# A minibinder against an SDR family oxidoreductase

The target is an oxidoreductase of the short-chain dehydrogenase/reductase (SDR) family from the Terrabacteria group, possibly just one domain of the protein.

Target sequence: MRRQWACELGPHGVRVVTLRTGGIPESMPDVTETAPFRQQMTDATLLGRPATLADVGRVAAFVVSDHARTLTSTQVNISCGALVD

Starting binder, 92 residues: HHHHHHLLSSGRGILPLDLDEDEEEVEKKLKHFTNKSLVKVFYEIAKDKLKEFKENPNKPKAKNPVIIQIIPDDDDDDDGGGEYEIILFVKN

The predicted pose of the binder on its target:
């Protein structure tokens, strides 16, 4: 799907880039019931901390900028190492 | 080639990343997302960072609308998400 979109849209000047966030504990309800899951997301990272919503926003802004104009048909793993690819 | 499958119709919305978008139109588009509070946060942060890029003469500028689609992990619908794939369609 993603490669097919990039192939069809590329001639029209449209890039297709996916951000894979991994776990974002900040996006979950901050209550006792989710605490084990939020900790598990943190523990899965190689950098010792998960991505925040601000981290995602910063990468998204870079990806849509012309400094990233060569990026298409690809996934950018921003999970702090929680996702292995 | 076959037509792209309509992932945009799978209960996920489309929210252009456009600095001039009317707040009422943004709220309308947010209704199509399962996790609209989260999508709004991503959207606002991305807008703020994009504005910073445009105001800094040493940084690249992005002018065109960007479509954002957010897909939760397919196999974990009981946990309410927490992991995302964010698909950016960027017109240069």
């Amino acid at each position: 799907m993603r490669r097919q979109w990039a192939c069809e849209l590329g001639p029209h000047g449209v890039r297709v880039v996916t951000l894979r966030t991994g776990g974002i504990p900040e996006s979950m309800p901050d209550v006792t019931e989710t605490a084990p899951f939020r900790q598990q997301m943190t523990d899965a990272t190689l950098l010792g901390r998960p991505a925040t919503l601000a981290d995602v926003g910063r990468v998204a802004a870079f990806v849509v900028s012309d400094h990233a104009r060569t990026l298409t048909s690809t996934q950018v793993n921003i999970s702090c190492g929680a996702l292995v690819d | 080639h076959h037509h792209h499958h309509h992932l945009l119709s799978s209960g996920r919305g489309i929210l252009p990343l456009d600095l001039d978008e009317d707040e009422e139109e943004v709220e309308k588009k947010l209704k199509h997302f399962t996790n609209k509070s989260l999508v709004k946060v991503f959207y606002e942060i991305a807008k703020d960072k994009l504005k910073e890029f445009k105001e800094n003469p040493n940084k690249p500028k992005a002018k065109n609308p960007v479509i954002i689609q957010i897909i939760p992990d397919d196999d974990d619908d009981d946990d309410g998400g927490g992991e995302y794939e964010i698909i950016l369609f960027v017109k240069n």

The site combines an exposed strand, target Arg15 to Arg20, with a largely nonpolar helical face, target Leu53 to Val64. The binder's strand 3 pairs with the former, and its helix 3 lies against the latter.

All structures and outcomes are computed, with each swap's effect inferred from a predicted interface and never measured. Every trial changes binder residues in the incumbent, the best design so far, and only improvements are carried forward.

## Helix 3 and the paired strand

If Phe42→Asn is tested, it should come out behind the incumbent. Phe42, on helix 3, rests against target Ile24, Leu53 and Val56, and the variant cannot be placed reliably. A small polar amide is probably a poor substitute for a ring among these aliphatic side chains.

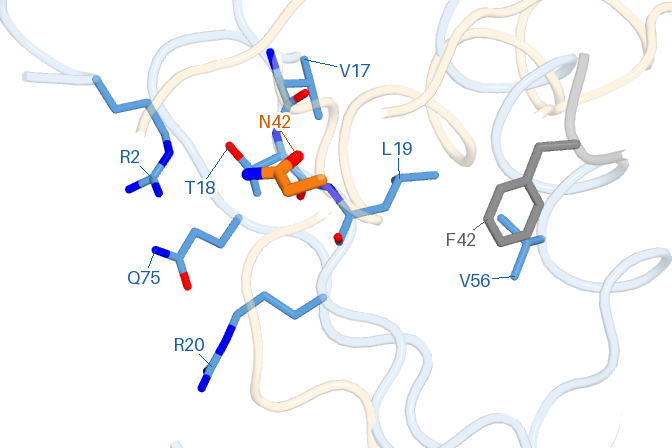
Phe42→Asn laid onto the earlier pose, with the old side chain gray, the new one orange, and target residues including Leu19 and Val56 blue. Dashes in these pictures mark polar contacts in a single prediction; the text follows the consensus of the predictions, so the two can differ.

The set Leu38→Met/Gly82→Thr/Leu88→Tyr is predicted to underperform the incumbent. Leu38 only grazes the target, Gly82 makes a backbone hydrogen bond with target Ile24, and Leu88 on strand 3 sits against target Leu19, Ala60 and Val63. No dependable pose emerges. Tyrosine may crowd that nonpolar spot, or threonine may strain the loop, but the swaps cannot be separated.

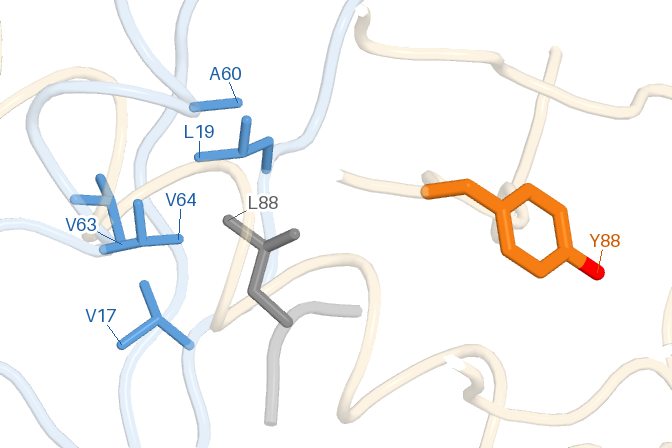
Leu88→Tyr on the earlier pose, with target Val17, Leu19, Ala60, Val63 and Val64.

Carrying Tyr84→Glu, the binder is expected to bind worse than the incumbent. Tyr84, on strand 3, pairs with the backbone of target Thr21, leans on target Ile24 and Ser27, and hydrogen-bonds to that serine. The variant's position is uncertain, plausibly because a carboxylate cannot replace the ring's packing surface.

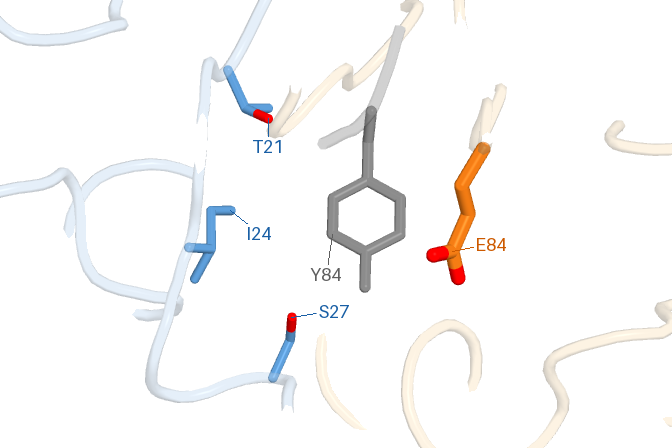
Tyr84→Glu on the earlier pose, with target Thr21, Ile24 and Ser27.

Lys49→Leu should come out far ahead of the incumbent. The lysine, on helix 3, lies against target Gly57 and Arg58, putting two positive charges close together. Leucine instead meets target Ala60, Ala61 and Val64, so relief of repulsion and better nonpolar packing probably both help.

The helix's other contacts shift as well. Binder Glu44, Ile45 and Glu52 gain target Leu53, Val56 and Ala61 respectively, while Phe42 leaves its earlier partners. This design becomes the incumbent.

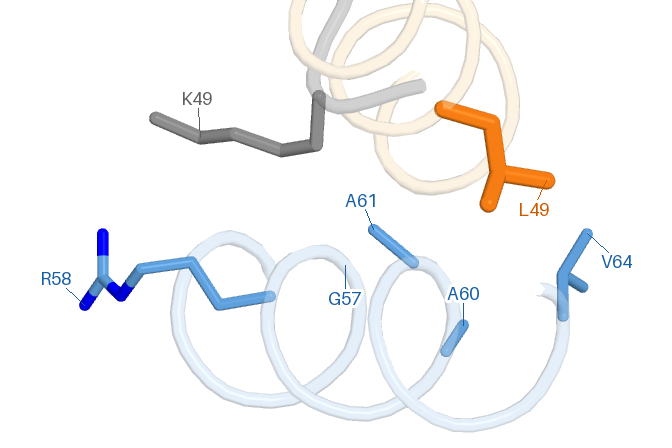
Lys49→Leu, with target Gly57, Arg58, Ala60, Ala61 and Val64.

## Strand 3 and the surrounding structure

Glu83→Asp is predicted to underperform the incumbent by a wide margin. Both residues, in the loop before strand 3, touch target Gly22, and aspartate adds a hydrogen bond to the backbone of target Gly23. Binder Glu85 gains a salt bridge to target Arg20, while Leu49 loses target Ala60. These changes hardly explain so large a drop.

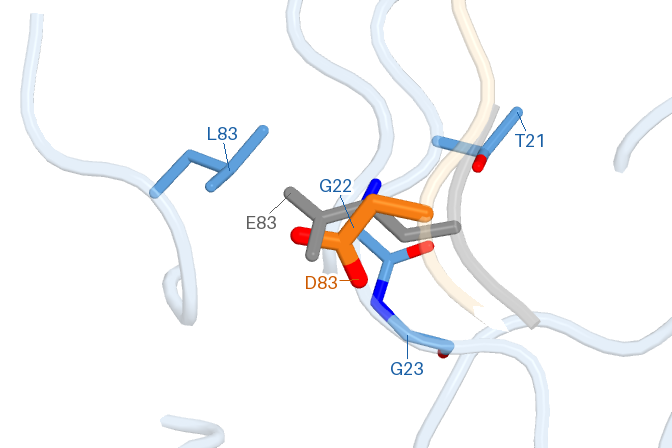
Glu83→Asp, with target Thr21, Gly22 and Gly23.

With Gln69→Arg/Gly81→Ser/Leu88→Tyr, predicted binding is far worse than the incumbent's. Gln69 on strand 2 and Gly81 in the loop only brush the target, and the variant has no trustworthy placement. Suspicion falls on the tyrosine, which replaces a well-packed leucine, although it again has company.

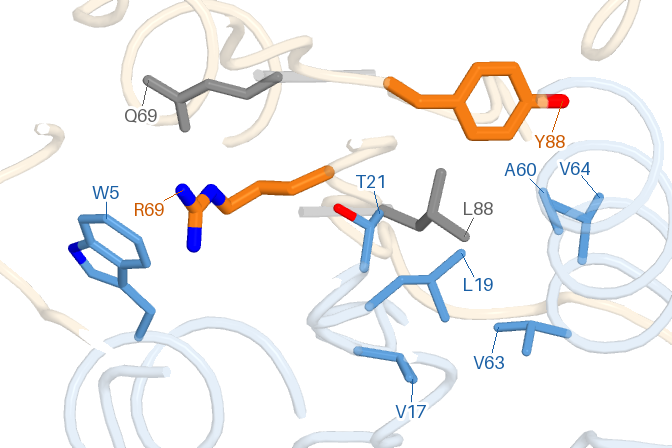
Gln69→Arg and Leu88→Tyr on the earlier pose, with target Trp5, Leu19, Ala60 and Val63.

If Leu88→Phe is tested alone, it should finish far behind the incumbent. Phenylalanine keeps the backbone pairing with target Val17 and the packing against target Leu19, Ala60 and Val63, and also reaches target Val64. Lost contacts are therefore not the explanation. The space probably suits leucine better than a larger, rigid ring, which would also fit both tyrosine variants.

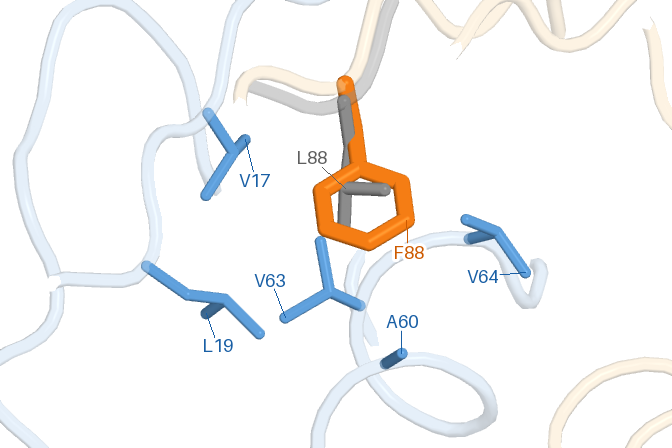
Leu88→Phe, with target Val17, Leu19, Ala60, Val63 and Val64.

Leu8→Tyr is predicted to match the incumbent. Neither side chain makes lasting contact from this position on helix 1, so the interface has little reason to respond.

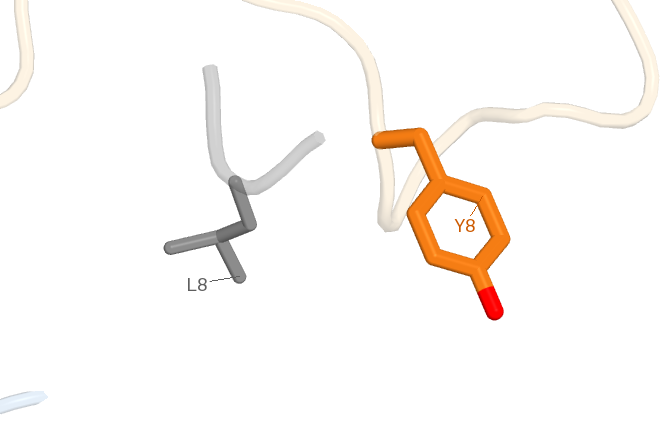
Leu8→Tyr, with the old binder laid onto the new pose and no target residue near enough to draw.

Carrying Glu52→Asp/Gln69→Asn/Tyr84→Gln, the binder is expected to bind far worse than the incumbent. The swaps shorten a helix 3 residue touching target Ala61, trim one skimming target Trp5, and remove the ring beside target Ile24 and Ser27. The pose is unresolved. Losing Tyr84 is a likely contributor, given the earlier glutamate result, but is not isolated here.

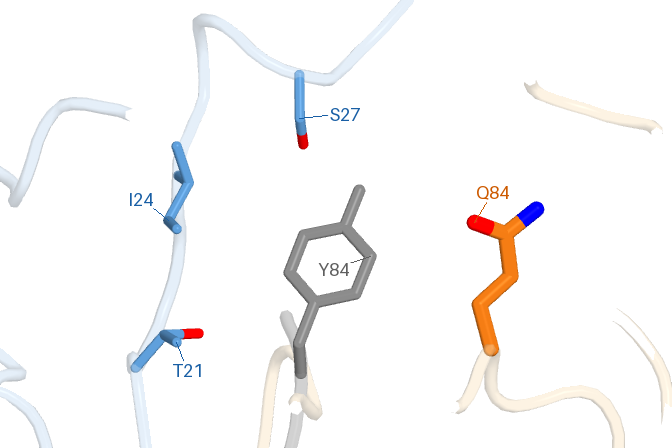
Tyr84→Gln on the earlier pose, with target Thr21, Ile24 and Ser27.

Ala62→Val/Asp79→Trp/Val90→Tyr should also land far behind the incumbent. Of the two loop residues, Ala62 just reaches target Val64 and Asp79 has no regular partner. Val90, on strand 3, pairs with the backbone of target Arg15 and packs against that residue and target Val64. The variant has no reliable pose. Crowding by tyrosine is one possibility, though all three side chains grow.

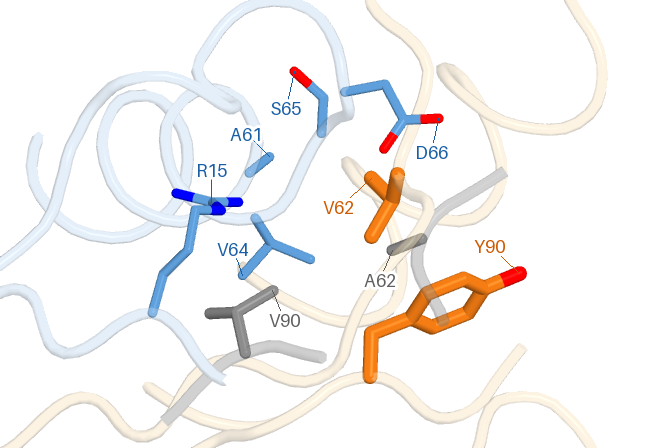
Val90→Tyr and Ala62→Val on the earlier pose, with target Arg15, Ala61 and Val64.

## Loops and the rim of the interface

Ala62→Pro is predicted to outperform the incumbent. Proline turns a glancing touch on target Val64 into real packing, and nearby binder Pro60 gains a backbone hydrogen bond with target Asp66. The ring may hold the loop in a shape that suits the end of the target helix. This design is the new incumbent.

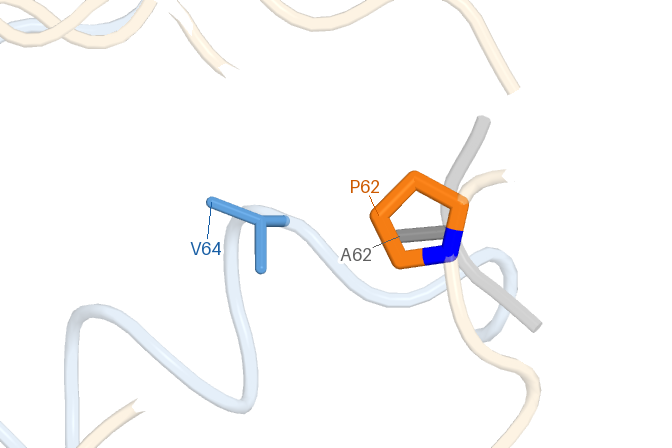
Ala62→Pro, with target Val64.

Carrying Glu85→Gln, the binder is expected to bind like the incumbent. The neutral amide keeps this strand 3 position against target Thr18 but gives up the salt bridge to target Arg2. That charge pair seems to add little, perhaps because water competes for both partners.

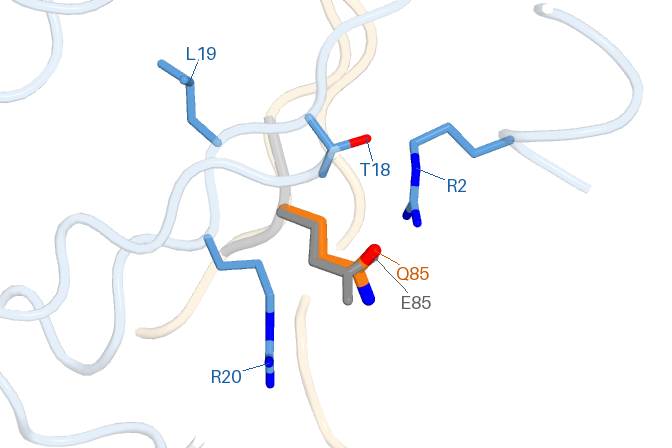
Glu85→Gln, with target Arg2, Thr18 and Arg20.

If Lys40→Thr is tested, it should come out level with the incumbent. Lys40 reaches from helix 3 to hydrogen-bond with the backbone of target Glu26 and touch target Leu53. The shorter threonine does neither, and binder Ser37 loses its bond to the backbone of target Ser27. These contacts appear dispensable.

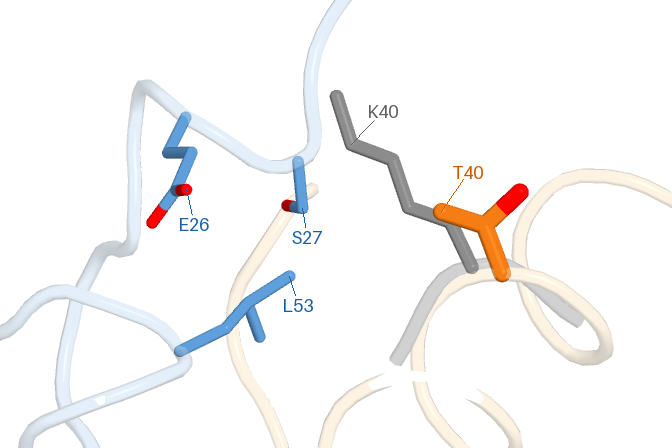
Lys40→Thr, with target Glu26, Ser27 and Leu53.

The helix 3 set Glu44→Ser/Leu49→Ile/Glu52→Gly matches the incumbent in prediction. Serine stays against target Leu53 and adds a hydrogen bond to its backbone. Isoleucine trades target Ala60 and Ala61 for Val64, and glycine gives up target Ala61. Binder Ile45 picks up target Ala60, while Pro60 loses its bond to target Asp66. Gains and losses may cancel, and position 49 remains nonpolar.

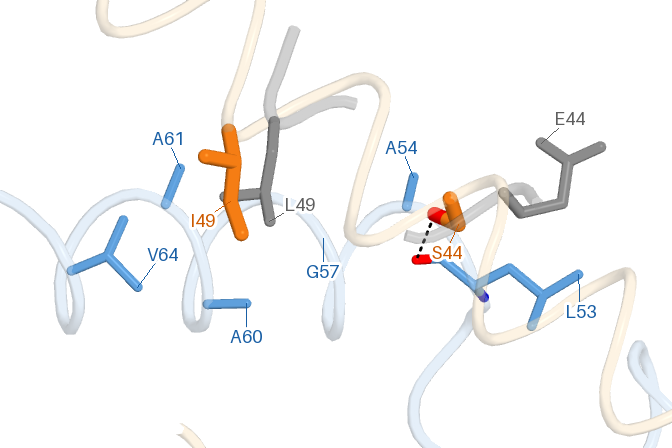
Leu49→Ile and Glu44→Ser, with target Leu53, Ala60, Ala61 and Val64.

With Glu83→Arg, the binder is expected to bind about as well as the incumbent. Arginine rests on target Gly22 just as glutamate does. Since reversing the charge is tolerated and aspartate is not, length or backbone preference may matter more here than charge.

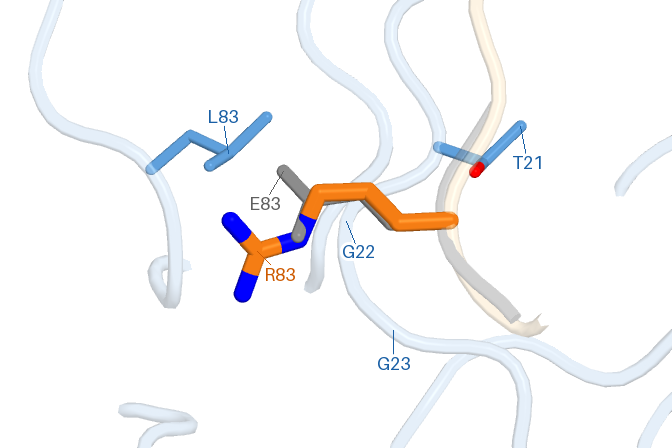
Glu83→Arg, with target Thr21, Gly22 and Gly23.

Lys40→His should finish level with the incumbent. Histidine drops the bond to target Glu26 and only skims target Leu53, while binder Asp48 and Glu52 gain target Ala54 and Arg58 respectively. As with threonine, the lysine's contacts seem easy to spare.

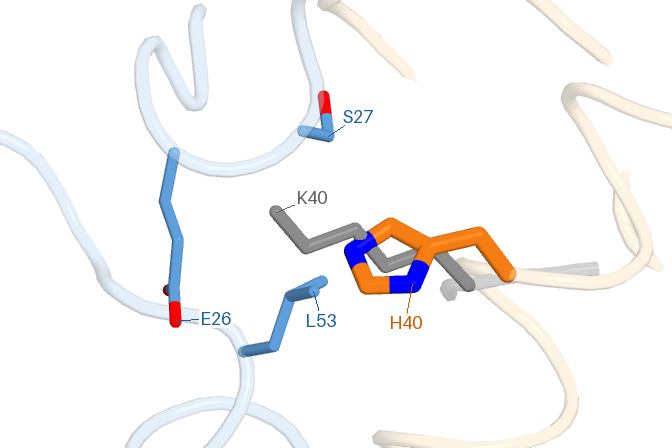
Lys40→His, with target Glu26, Ser27 and Leu53.

Asp48→Asn/Lys59→Leu/Gly80→Glu is predicted to outperform the incumbent. On helix 3, asparagine keeps target Gly57 and adds target Ala54. In the following loop, leucine keeps target Ser65 and adds target Ala61. Position 80, previously without a steady partner, now grazes target Met28 and Pro29. Uncharged side chains may sit more comfortably against the target's alanines, but no single swap can take the credit. All three are carried forward.

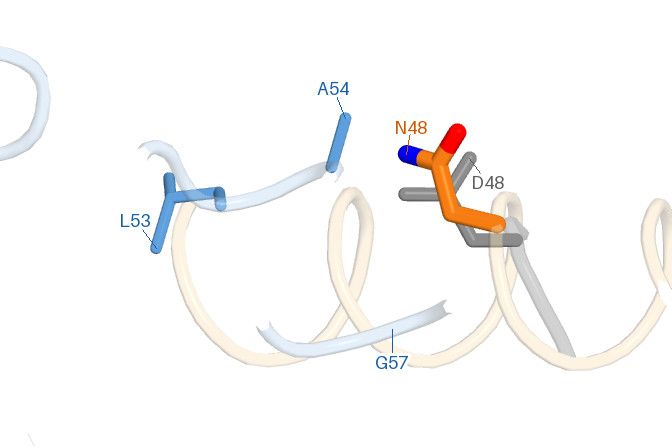
Asp48→Asn, with target Leu53, Ala54 and Gly57.

Carrying Phe89→Leu, the binder is expected to bind like the incumbent. The ring on strand 3 touches target Trp5, Leu9 and Val16, whereas leucine retains only the valine. A smaller nonpolar side chain apparently suffices on this side of the strand.

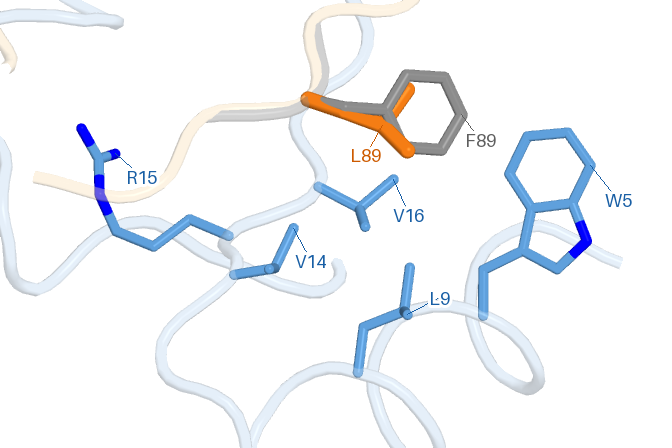
Phe89→Leu, with target Trp5, Leu9 and Val16.

## What the target wants

The best design carries Asp48→Asn/Lys49→Leu/Lys59→Leu/Ala62→Pro/Gly80→Glu. It has a confidently modelled interface and is predicted to bind far better than the start.

Final binder: HHHHHHLLSSGRGILPLDLDEDEEEVEKKLKHFTNKSLVKVFYEIAKNLLKEFKENPNLPKPKNPVIIQIIPDDDDDDDEGGEYEIILFVKN

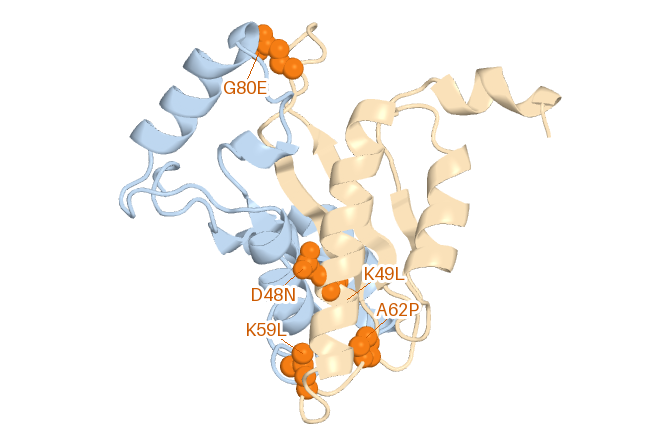
The final complex, with the target pale blue, the binder pale orange, and side chains that differ from the start as orange spheres.

The predictions favor a paired strand supported by nonpolar packing on the target helix. Binder positions 84, 86, 88 and 90 make backbone hydrogen bonds with target Thr21, Leu19, Val17 and Arg15 respectively. Along this strand, the favored side chains are tyrosine at 84, for its ring and hydrogen bond, and leucine at 88, for its size. Valine at 90 is the cautious choice.

Against the target helix, they favor an aliphatic residue at binder position 49 and proline at 62. Asn48 and Leu59 are supported only as a set with Glu80. Binder positions 8, 40, 85 and 89 tolerate the swaps tried, and 83 accepts glutamate or arginine.

The predictions argue against lysine at binder position 49 near target Arg58, aromatic rings at 88, aspartate at 83, replacing the ring at 84 with a flexible polar side chain, and, at least in the starting pose, asparagine at 42.